Designing a minibinder for a Solanoideae TF-B3 domain-containing protein

The target, a TF-B3 domain-containing protein from Solanoideae (possibly one domain of it): MDKESTTTYQQAKAFKSKNPFIIAFMQPSYVSAPFNLSIASKFARKYFLENDGNLVLRVPGSGSWSVKCTIGTANAKVGSGWKAFVFENKLKVGDVCVFEVLKGQLFVDVIIFRAAGNTLVHDIDIVDVGNH

The starting minibinder, 71 residues long: SISDLSNREALSMLIRIFARIGGRGLTEERVAVLERVYKSKNRLAAFLEYIESLPPEEREEFLRVYRELRQ

The predicted pose of the binder on its target:
Amino acid sequence: MDKESTTTYQQAKAFKSKNPFIIAFMQPSYVSAPFNLSIASKFARKYFLENDGNLVLRVPGSGSWSVKCTIGTANAKVGSGWKAFVFENKLKVGDVCVFEVLKGQLFVDVIIFRAAGNTLVHDIDIVDVGNH
Amino acid sequence: SISDLSNREALSMLIRIFARIGGRGLTEERVAVLERVYKSKNRLAAFLEYIESLPPEEREEFLRVYRELRQ
């Protein structure tokens, strides 16, 4: 699985913004149990500390989700609230998310680049049947 | 008690409560509340005003989650 050769990753790499952003390639552990997104701790320390790692993710034109980012020494983890984000946005392995930090605003915008092959894979559904 | 919450903690606590209660994305109403608290000069006051505006059953659920999160 070569991230640099995928069309989806190449589309995400072409993303340009004056705002800080980070690109995350959706891995199995991000979009299925345990639903833990990993982000570089340097980025999270610089941009996510204002509210103790409590973030509001927004998919423009779609919706918003409250999540918690816990910042460690090597990695930051987005766990609480992330499962709902995955489920409602139907994120799958191979999708790419760009997290864009908007200066002076509540939101972290998420731009989702869908892997075309993911729409053809029947029986690979991320179904949130847990309620804990 | 909720009176121990600092002004600096108000927004982060509201985000945490909404994350715990939902299991789903934020409603437009909750987004508006979060934006109002975010922009407020006195975030704790805005947070408390929201809690006081809730129907009793919703307020009790918020307070129960708040107590769980403060532990």
């Amino acid at each position: 699985m070569d991230k640099e050769s995928t069309t989806t990753y190449q589309q995400a790499k072409a993303f340009k913004s004056k705002n800080p952003f980070i690109i995350a390639f959706m891995q199995p552990s991000y979009v299925s149990a345990p639903f833990n997104l990993s982000i570089a701790s340097k980025f999270a320390r610089k941009y996510f500390l204002e509210n103790d790692g409590n973030l509001v993710l927004r998919v423009p034109g779609s919706g918003s989700w409250s999540v918690k980012c816990t910042i460690g020494t090597a990695n930051a983890k987005v766990g609480s609230g992330w499962k709902a984000f995955v489920f409602e946005n139907k994120l799958k392995v191979g999708d790419v998310c760009v997290f864009e930090v908007l200066k002076g605003q509540l939101f972290v915008d998420v731009i989702i680049f869908r892997a075309a092959g993911n729409t053809l894979v029947h029986d690979i559904d991320i179904v949130d049947v847990g309620n804990h | 008690s909720i009176s121990d919450l600092s002004n600096r903690e108000a927004l982060s606590m509201l985000i945490r409560i909404f994350a715990r209660i939902g299991g789903r994305g934020l409603t437009e109403e909750r987004v508006a509340v979060l934006e109002r608290v975010y922009k407020s000069k006195n975030r704790l006051a805005a947070f408390l005003e929201y809690i006081e505006s809730l129907p009793p059953e919703e307020r009790e659920e918020f307070l129960r989650v708040y107590r769980e999160l403060r532990q």

The site centres on target strands carrying Asn54, Val56, Ser64, Trp65 and Ser66. At the start, the binder's first helix lays Leu11, Ser12 and Ile15 across the region of target Asn51 and Asn54. The loop that follows pairs its backbone with target Ser64 and reaches target Glu88, while the second helix meets the hydrophobic target residues Leu106 and Phe107. Every binder residue discussed is numbered below 50, and every target residue 50 or above.

All structures and binding effects described here are computed predictions, not measurements. Each design is made from the best design so far and compared with it, and its substitutions are kept only if it ranks better.

1. What happens when p.Arg24Glu and p.Leu26Gln are made in the binder's loop? Prediction: the design ranks far worse than the start. Arg24 only grazes target Trp65, Ala84 and Glu88, while Leu26 rests against Ser64 and Trp65 and shares a backbone hydrogen bond with Ser64. The variant cannot be placed reliably on the target. A negative charge near Glu88, the loss of a hydrophobic side chain, or both may be responsible.

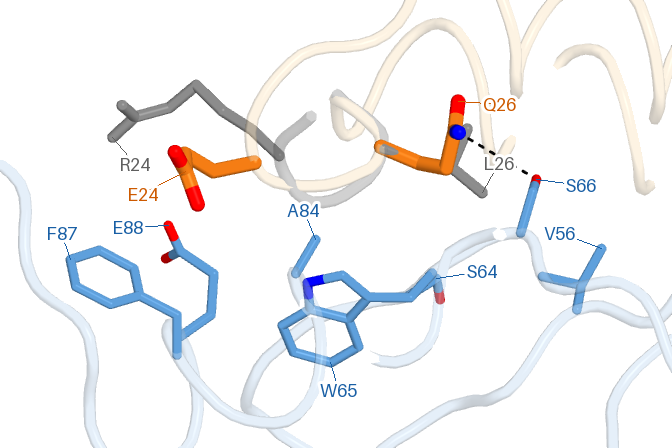
The substitutions p.Arg24Glu and p.Leu26Gln near target Ser64, Trp65 and Glu88, with old side chains in gray, new ones in orange and target residues in blue. Each close-up shows one of several predicted models, with close polar atoms joined by dashes; some don't hold up in repeat predictions, and the text doesn't count them.

2. How does the binder respond to p.Leu34Phe in its second helix and p.Arg43Met in its third? Prediction: it scores far below the start. Leu34 lies at the fringe of target Val56, Ser66 and Leu106, and Arg43 just reaches Asn51. No dependable binding arrangement emerges for the variant, and such light original contacts do not explain so large a drop.

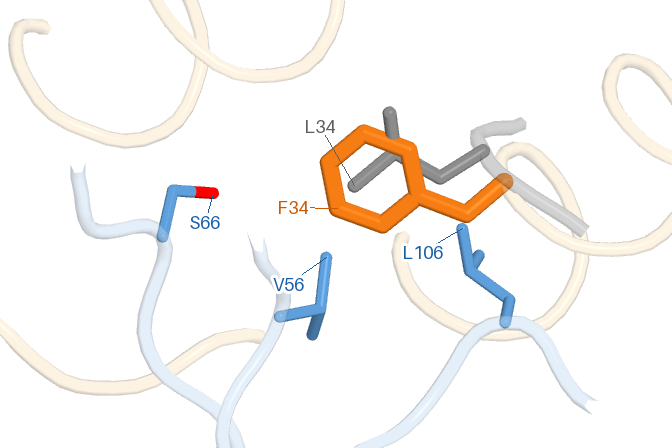
The substitution p.Leu34Phe beside target Val56, Ser66 and Leu106.

3. What follows from p.Ala19Ser in the first helix and p.Gly25Arg in the loop? Prediction: the design ranks better, and both substitutions are carried forward. Ala19 simply rests on target Ser66, whereas serine adds a hydroxyl and hydrogen-bonds to it. Gly25 offers a backbone hydrogen bond to target Glu88; Arg25 forms a salt bridge with that residue, lies against Trp65 and hydrogen-bonds to the Ser62 backbone.

Elsewhere, binder Arg24 gains backbone pairing with Ser66 and Ser12 bonds to Asp52, although Leu11 and Ile15 lose some packing. The new polar contacts plausibly outweigh that loss, but neither substitution can be credited alone.

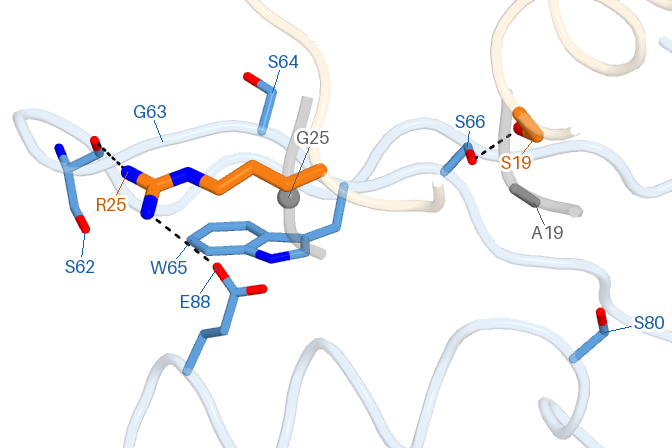
The substitutions p.Ala19Ser and p.Gly25Arg with target Ser62, Trp65, Ser66 and Glu88.

4. What is the effect of p.Leu11Phe in the first helix together with p.Arg25Gly? Prediction: the pair is expected to impair binding relative to design 3. Phe11 keeps leucine's contact with target Asn51 and adds Leu106. Gly25 has only a backbone bond to Glu88 in place of arginine's salt bridge and its contacts with Ser62 and Trp65. Target Ser66 also loses its bond to Ser19 and its backbone pairing with Arg24, suggesting that Arg25 helps seat the surrounding loop.

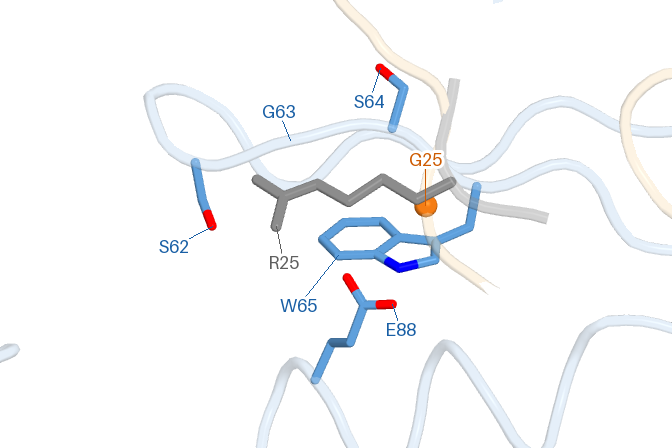
The substitution p.Arg25Gly near target Ser62, Trp65 and Glu88.

5. How do p.Ile15Gln and p.Leu34Trp, in the first and second helices, fare? Prediction: the design ranks far worse than design 3. Ile15 touches target Asn54; Gln15 keeps this contact, reaches Ser66 and hydrogen-bonds to Asn51 and the Leu55 backbone. Trp34 adds Val56 to leucine's contact with Leu106. However, the bonds from binder Ser12 to Asp52 and Ser19 to Ser66 disappear. The new side chains may gain their contacts by shifting the first helix out of a more favorable position.

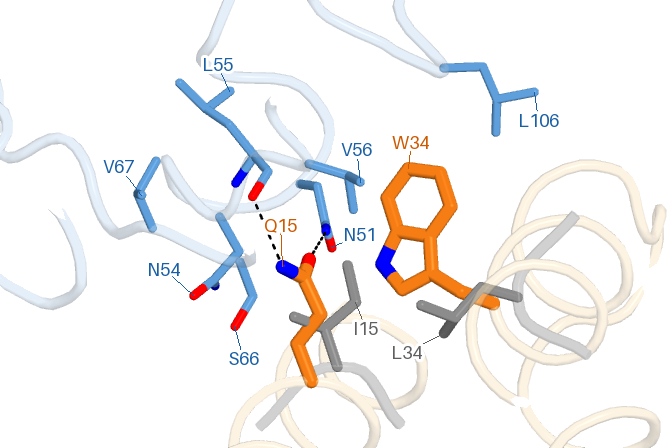
The substitutions p.Ile15Gln and p.Leu34Trp among target Asn51, Asn54, Val56 and Leu106.

6. What comes of p.Arg24Pro in the loop and p.Tyr38Gln in the second helix? Prediction: the design scores above design 3 and becomes the best design so far, with both substitutions kept. Pro24 gives up arginine's side-chain hydrogen bonds to target Ser66 and Ser80, but bonds to Ser66 through its backbone and still sits against Gly81 and Ala84. Proline restricts backbone motion, so it may hold the loop in a suitable shape.

Tyr38 lies along target Gly104, Gln105 and Leu106 and bonds to the Gln105 backbone, whereas Gln38 rests on Leu106 and Phe107. Binder Leu11 and Ile15 also settle onto Leu106 as Leu34 eases away. Either substitution could account for the gain.

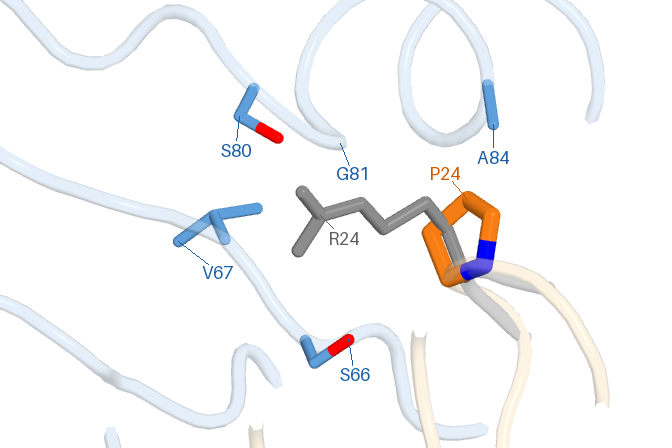
The substitution p.Arg24Pro beside target Ser66, Ser80, Gly81 and Ala84.

7. Where do p.Pro24Ile and p.Leu34Phe leave the binder? Prediction: it scores far below design 6. Ile24 retains backbone pairing with target Ser66 and contact with Gly81 and Ala84, but lacks proline's additional bond to Ser66. Phe34 presses on Val56 and Leu106, which leucine only skims, while binder Gln38 loses Leu106. These modest changes hardly explain the size of the drop; a looser loop or crowding by the ring may contribute.

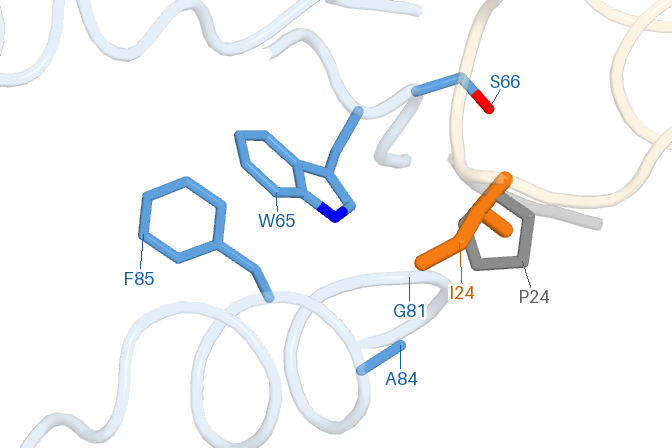
The substitution p.Pro24Ile with target Ser66, Gly81 and Ala84.

8. What do p.Asn7Asp and p.Arg16Gln do in the first helix? Prediction: the design ranks about level with design 6, which stays the best design so far. Neither Asn7 nor Asp7 has a lasting target contact, and Gln16, like Arg16, only brushes target Asn54. Binder Ser12 gains a hydrogen bond to Asn54 without evident benefit. Both positions seem peripheral enough to tolerate these changes in charge.

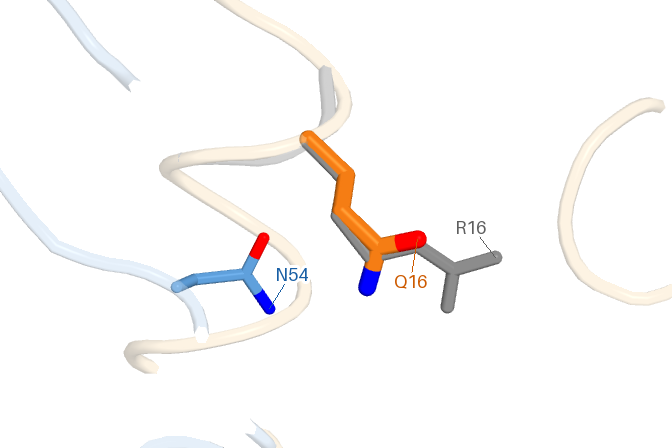
The substitution p.Arg16Gln next to target Asn54.

9. How does p.Arg8Gly in the first helix combine with p.Pro24Leu? Prediction: the design ranks worse than design 6. Arg8 has a marginal contact with target Glu50, which glycine lacks. Leu24 keeps the Ser66 backbone pairing and the Gly81 contact but loses Ala84 and the additional Ser66 bond, and binder Leu26 no longer packs against Ser64. Leucine may fit the loop less well than proline, and glycine may also destabilize the helix.

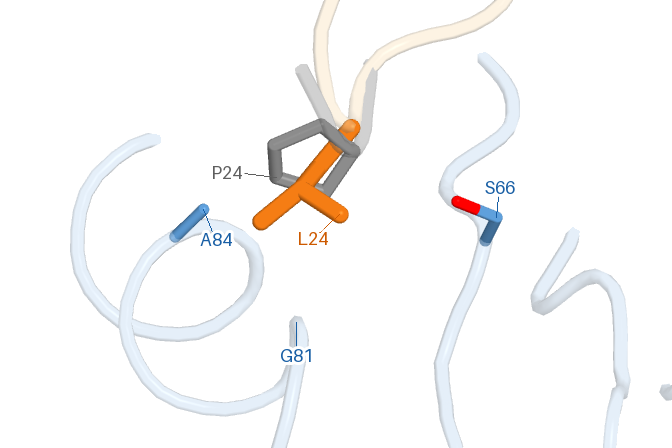
The substitution p.Pro24Leu near target Ser66, Gly81 and Ala84.

10. What if the first helix carries p.Leu11Phe and p.Ile15Thr? Prediction: the pair is expected to impair binding compared with design 6. Phe11 keeps target Leu106 but lets go of Asn51. Where Ile15 nestles against Asn54 and Leu106, the smaller, more polar Thr15 scarcely reaches the target. Hydrogen bonds from binder Ser12 to Asp52 and from Pro24 to the Ser66 side chain also go. Poorer hydrophobic packing at position 15 is a plausible cause, though Phe11 may share the cost.

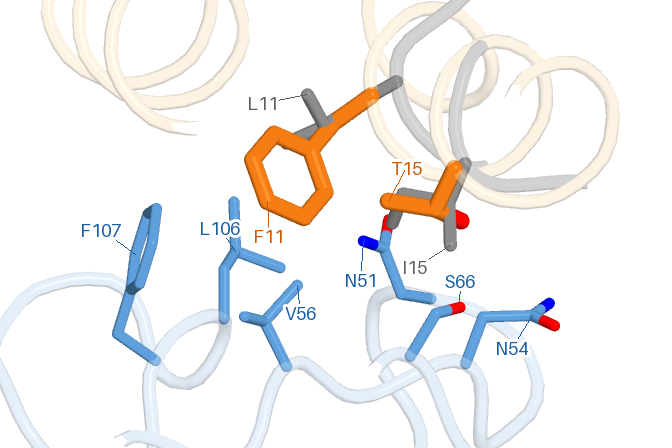
The substitutions p.Leu11Phe and p.Ile15Thr with target Asn51, Asn54 and Leu106.

11. What results from p.Ile15Glu and p.Arg25Tyr? Prediction: the design scores far below design 6. It has no trustworthy modelled position, so only the old contacts offer clues. Glutamate puts a charge where Ile15 meets target Asn54 and the nonpolar Leu106, and tyrosine cannot reproduce Arg25's salt bridge with Glu88. Either change could unsettle the interface.

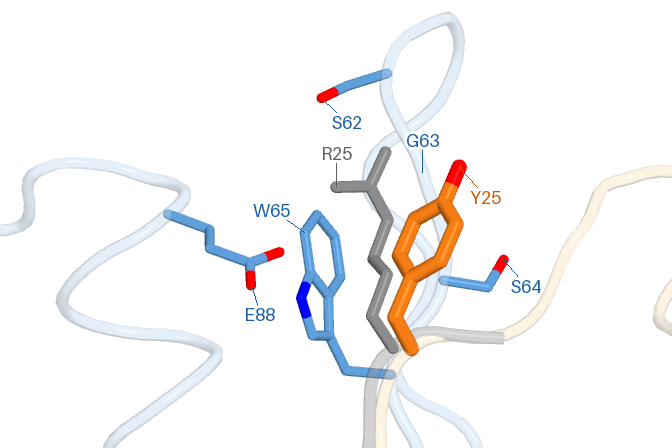
The substitution p.Arg25Tyr beside target Ser62, Trp65 and Glu88.

12. How does the binder take p.Leu11Ala and p.Ile15Val? Prediction: it scores about the same as design 6, and the substitutions are not kept. Ala11 loses target Asn51 and retains only a trace of the Leu106 contact. Val15 stays on Leu106 and trades Asn54 for Val56. Binder Ser12 loses its bond to Asp52, but Arg16 now leans on Asn54 and Gln38 bonds to the Gly104 backbone. Valine preserves isoleucine's branched, nonpolar character, and the new contacts may offset the losses.

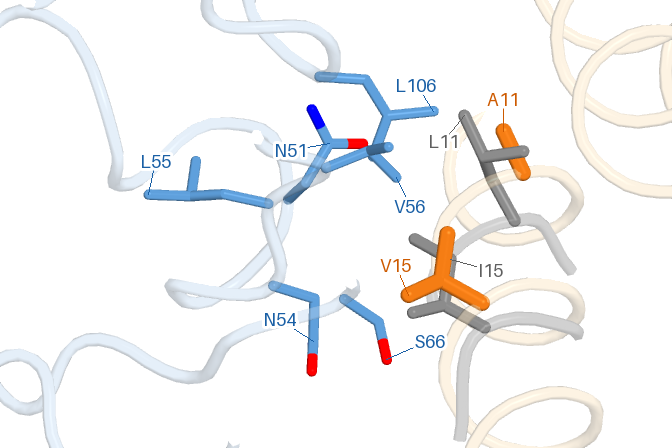
The substitutions p.Leu11Ala and p.Ile15Val among target Asn51, Asn54, Val56 and Leu106.

13. What happens with p.Arg16Tyr and p.Leu34Tyr? Prediction: the design ranks worse than design 6. Tyr16 stays at the margin, as arginine does, skimming target Asp52, Asn54 and Lys68. Tyr34 makes firmer contact with Val56 than leucine does. Meanwhile, binder Leu11 and Ser12 come away from Asn51, and Pro24 loses its bond to the Ser66 side chain. The added bulk may displace neighbouring contacts.

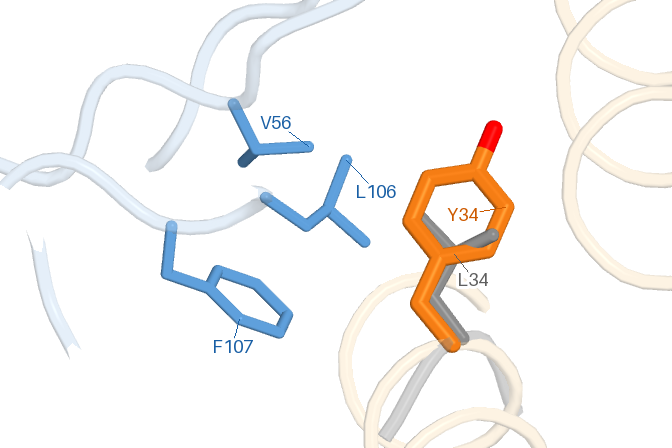
The substitution p.Leu34Tyr near target Val56, Leu106 and Phe107.

14. Where does a design with p.Leu11Ser and p.Ile15Arg rank? Prediction: far worse than design 6. Ser11 gives up leucine's contacts with target Asn51 and Leu106. Arg15 stretches across Asn54, Leu55, Val56 and Ser66, hydrogen-bonding to Asn54 and Ser66, but it too leaves Leu106. The bonds from binder Ser12 to Asp52 and Pro24 to the Ser66 side chain are lost. New polar contacts apparently cannot make up for this loss of packing and existing bonds.

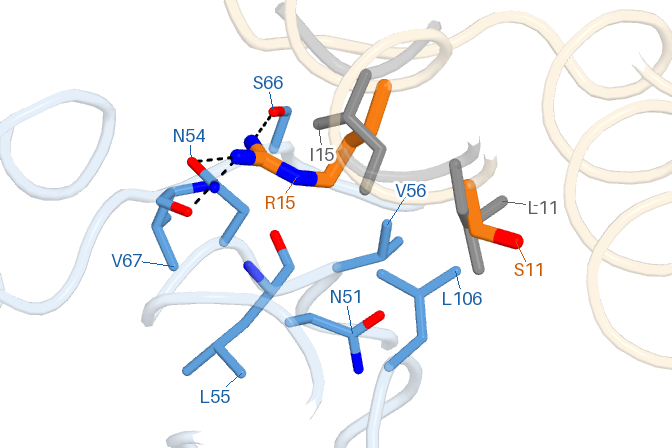
The substitutions p.Leu11Ser and p.Ile15Arg with target Asn51, Asn54, Ser66 and Leu106.

15. What do p.Pro24Leu and p.Arg25Tyr do together? Prediction: they are expected to impair binding greatly relative to design 6. Leu24 keeps proline's bonds to target Ser66 but loses Ala84. Tyr25 still lies against Trp65, yet has neither the Glu88 salt bridge nor the Ser62 hydrogen bond. Design 9 also carries Leu24 and falls less, which suggests that arginine's polar contacts matter, although that design differs at position 8 as well.

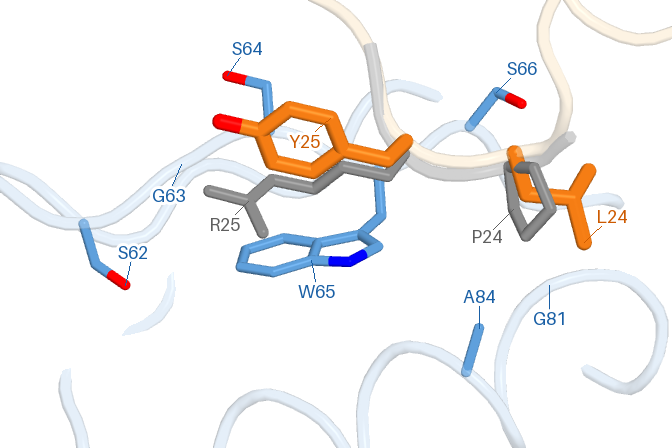
The substitutions p.Pro24Leu and p.Arg25Tyr beside target Ser62, Trp65, Ser66 and Ala84.

16. How does the loop respond to p.Pro24Met and p.Leu26Ser? Prediction: the design scores far below design 6. No reliable complex is obtained, so its contacts are unknown. Methionine removes proline's constraint beside target Ser66, and serine is too small and polar to mimic Leu26 against Val56 and Ser64. Together they may undermine the loop's backbone pairing with the target strand.

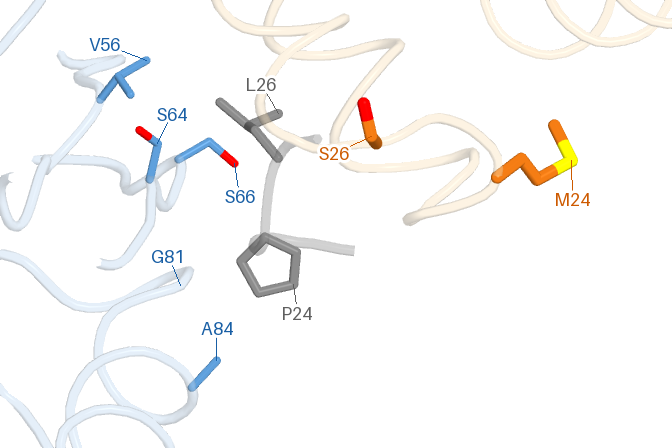
The substitutions p.Pro24Met and p.Leu26Ser, laid onto the earlier design's pose, near target Val56, Ser64, Ser66 and Ala84.

17. What is the effect of p.Pro24Arg and p.Arg25Gly? Prediction: the design ranks far worse than design 6. Arg24 rests on target Ala84 and Glu88 without proline's bonds to Ser66. Gly25 has only glancing contacts in place of arginine's hold on Ser62, Trp65 and Glu88. This restores the starting loop while keeping Ser19 and Gln38, so it supports the importance of Pro24 and Arg25 as a pair.

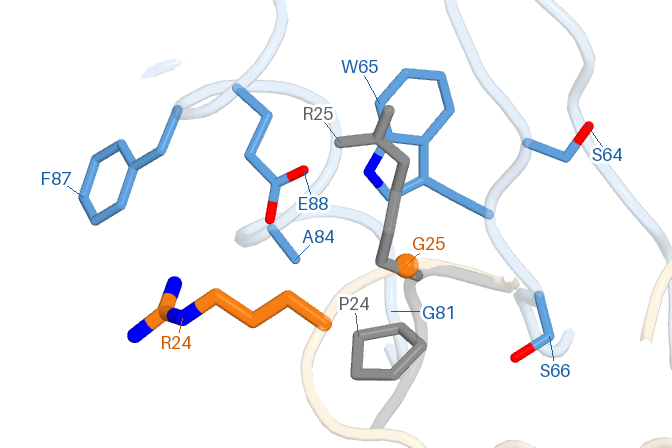
The substitutions p.Pro24Arg and p.Arg25Gly with target Trp65, Ser66, Ala84 and Glu88.

The best design overall is design 6, which carries p.Ala19Ser, p.Arg24Pro, p.Gly25Arg and p.Tyr38Gln. It ranks far better than the start, and its interface is predicted with confidence.

Its sequence: SISDLSNREALSMLIRIFSRIGGPRLTEERVAVLERVQKSKNRLAAFLEYIESLPPEEREEFLRVYRELRQ

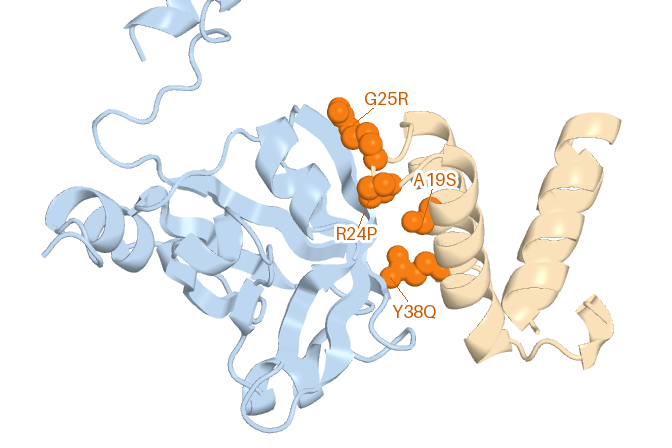
The whole final complex, with the target in pale blue, the binder in pale orange and the side chains that differ from the start as orange spheres.

Against this target, the predictions favor a binder loop whose backbone pairs with target Ser64 and Ser66. That loop has a rigid proline at 24 against Gly81 and Ala84, a long, positive arginine at 25 spanning Ser62, Trp65 and Glu88, and a hydrophobic leucine at 26 over Val56.

In the first helix, they favor aliphatic side chains at 11 and 15 facing target Leu106, with alanine and valine tolerated together, and small hydroxyl-bearing residues at 12 and 19 to bond with Asp52 and Ser66. In the second, Val31, Glu35 and Gln38 gather around target Phe107, and Glu35 forms a salt bridge with Arg58.

The predictions disfavor designs that replace the Pro24, Arg25 or Leu26 side chains, put a polar or charged residue at 15, or place an aromatic ring at 11 or 34. Because the substitutions come in pairs, these preferences are inferred from recurring patterns. Added contacts appear to offer little when they come at the expense of the loop's hold on the target strand.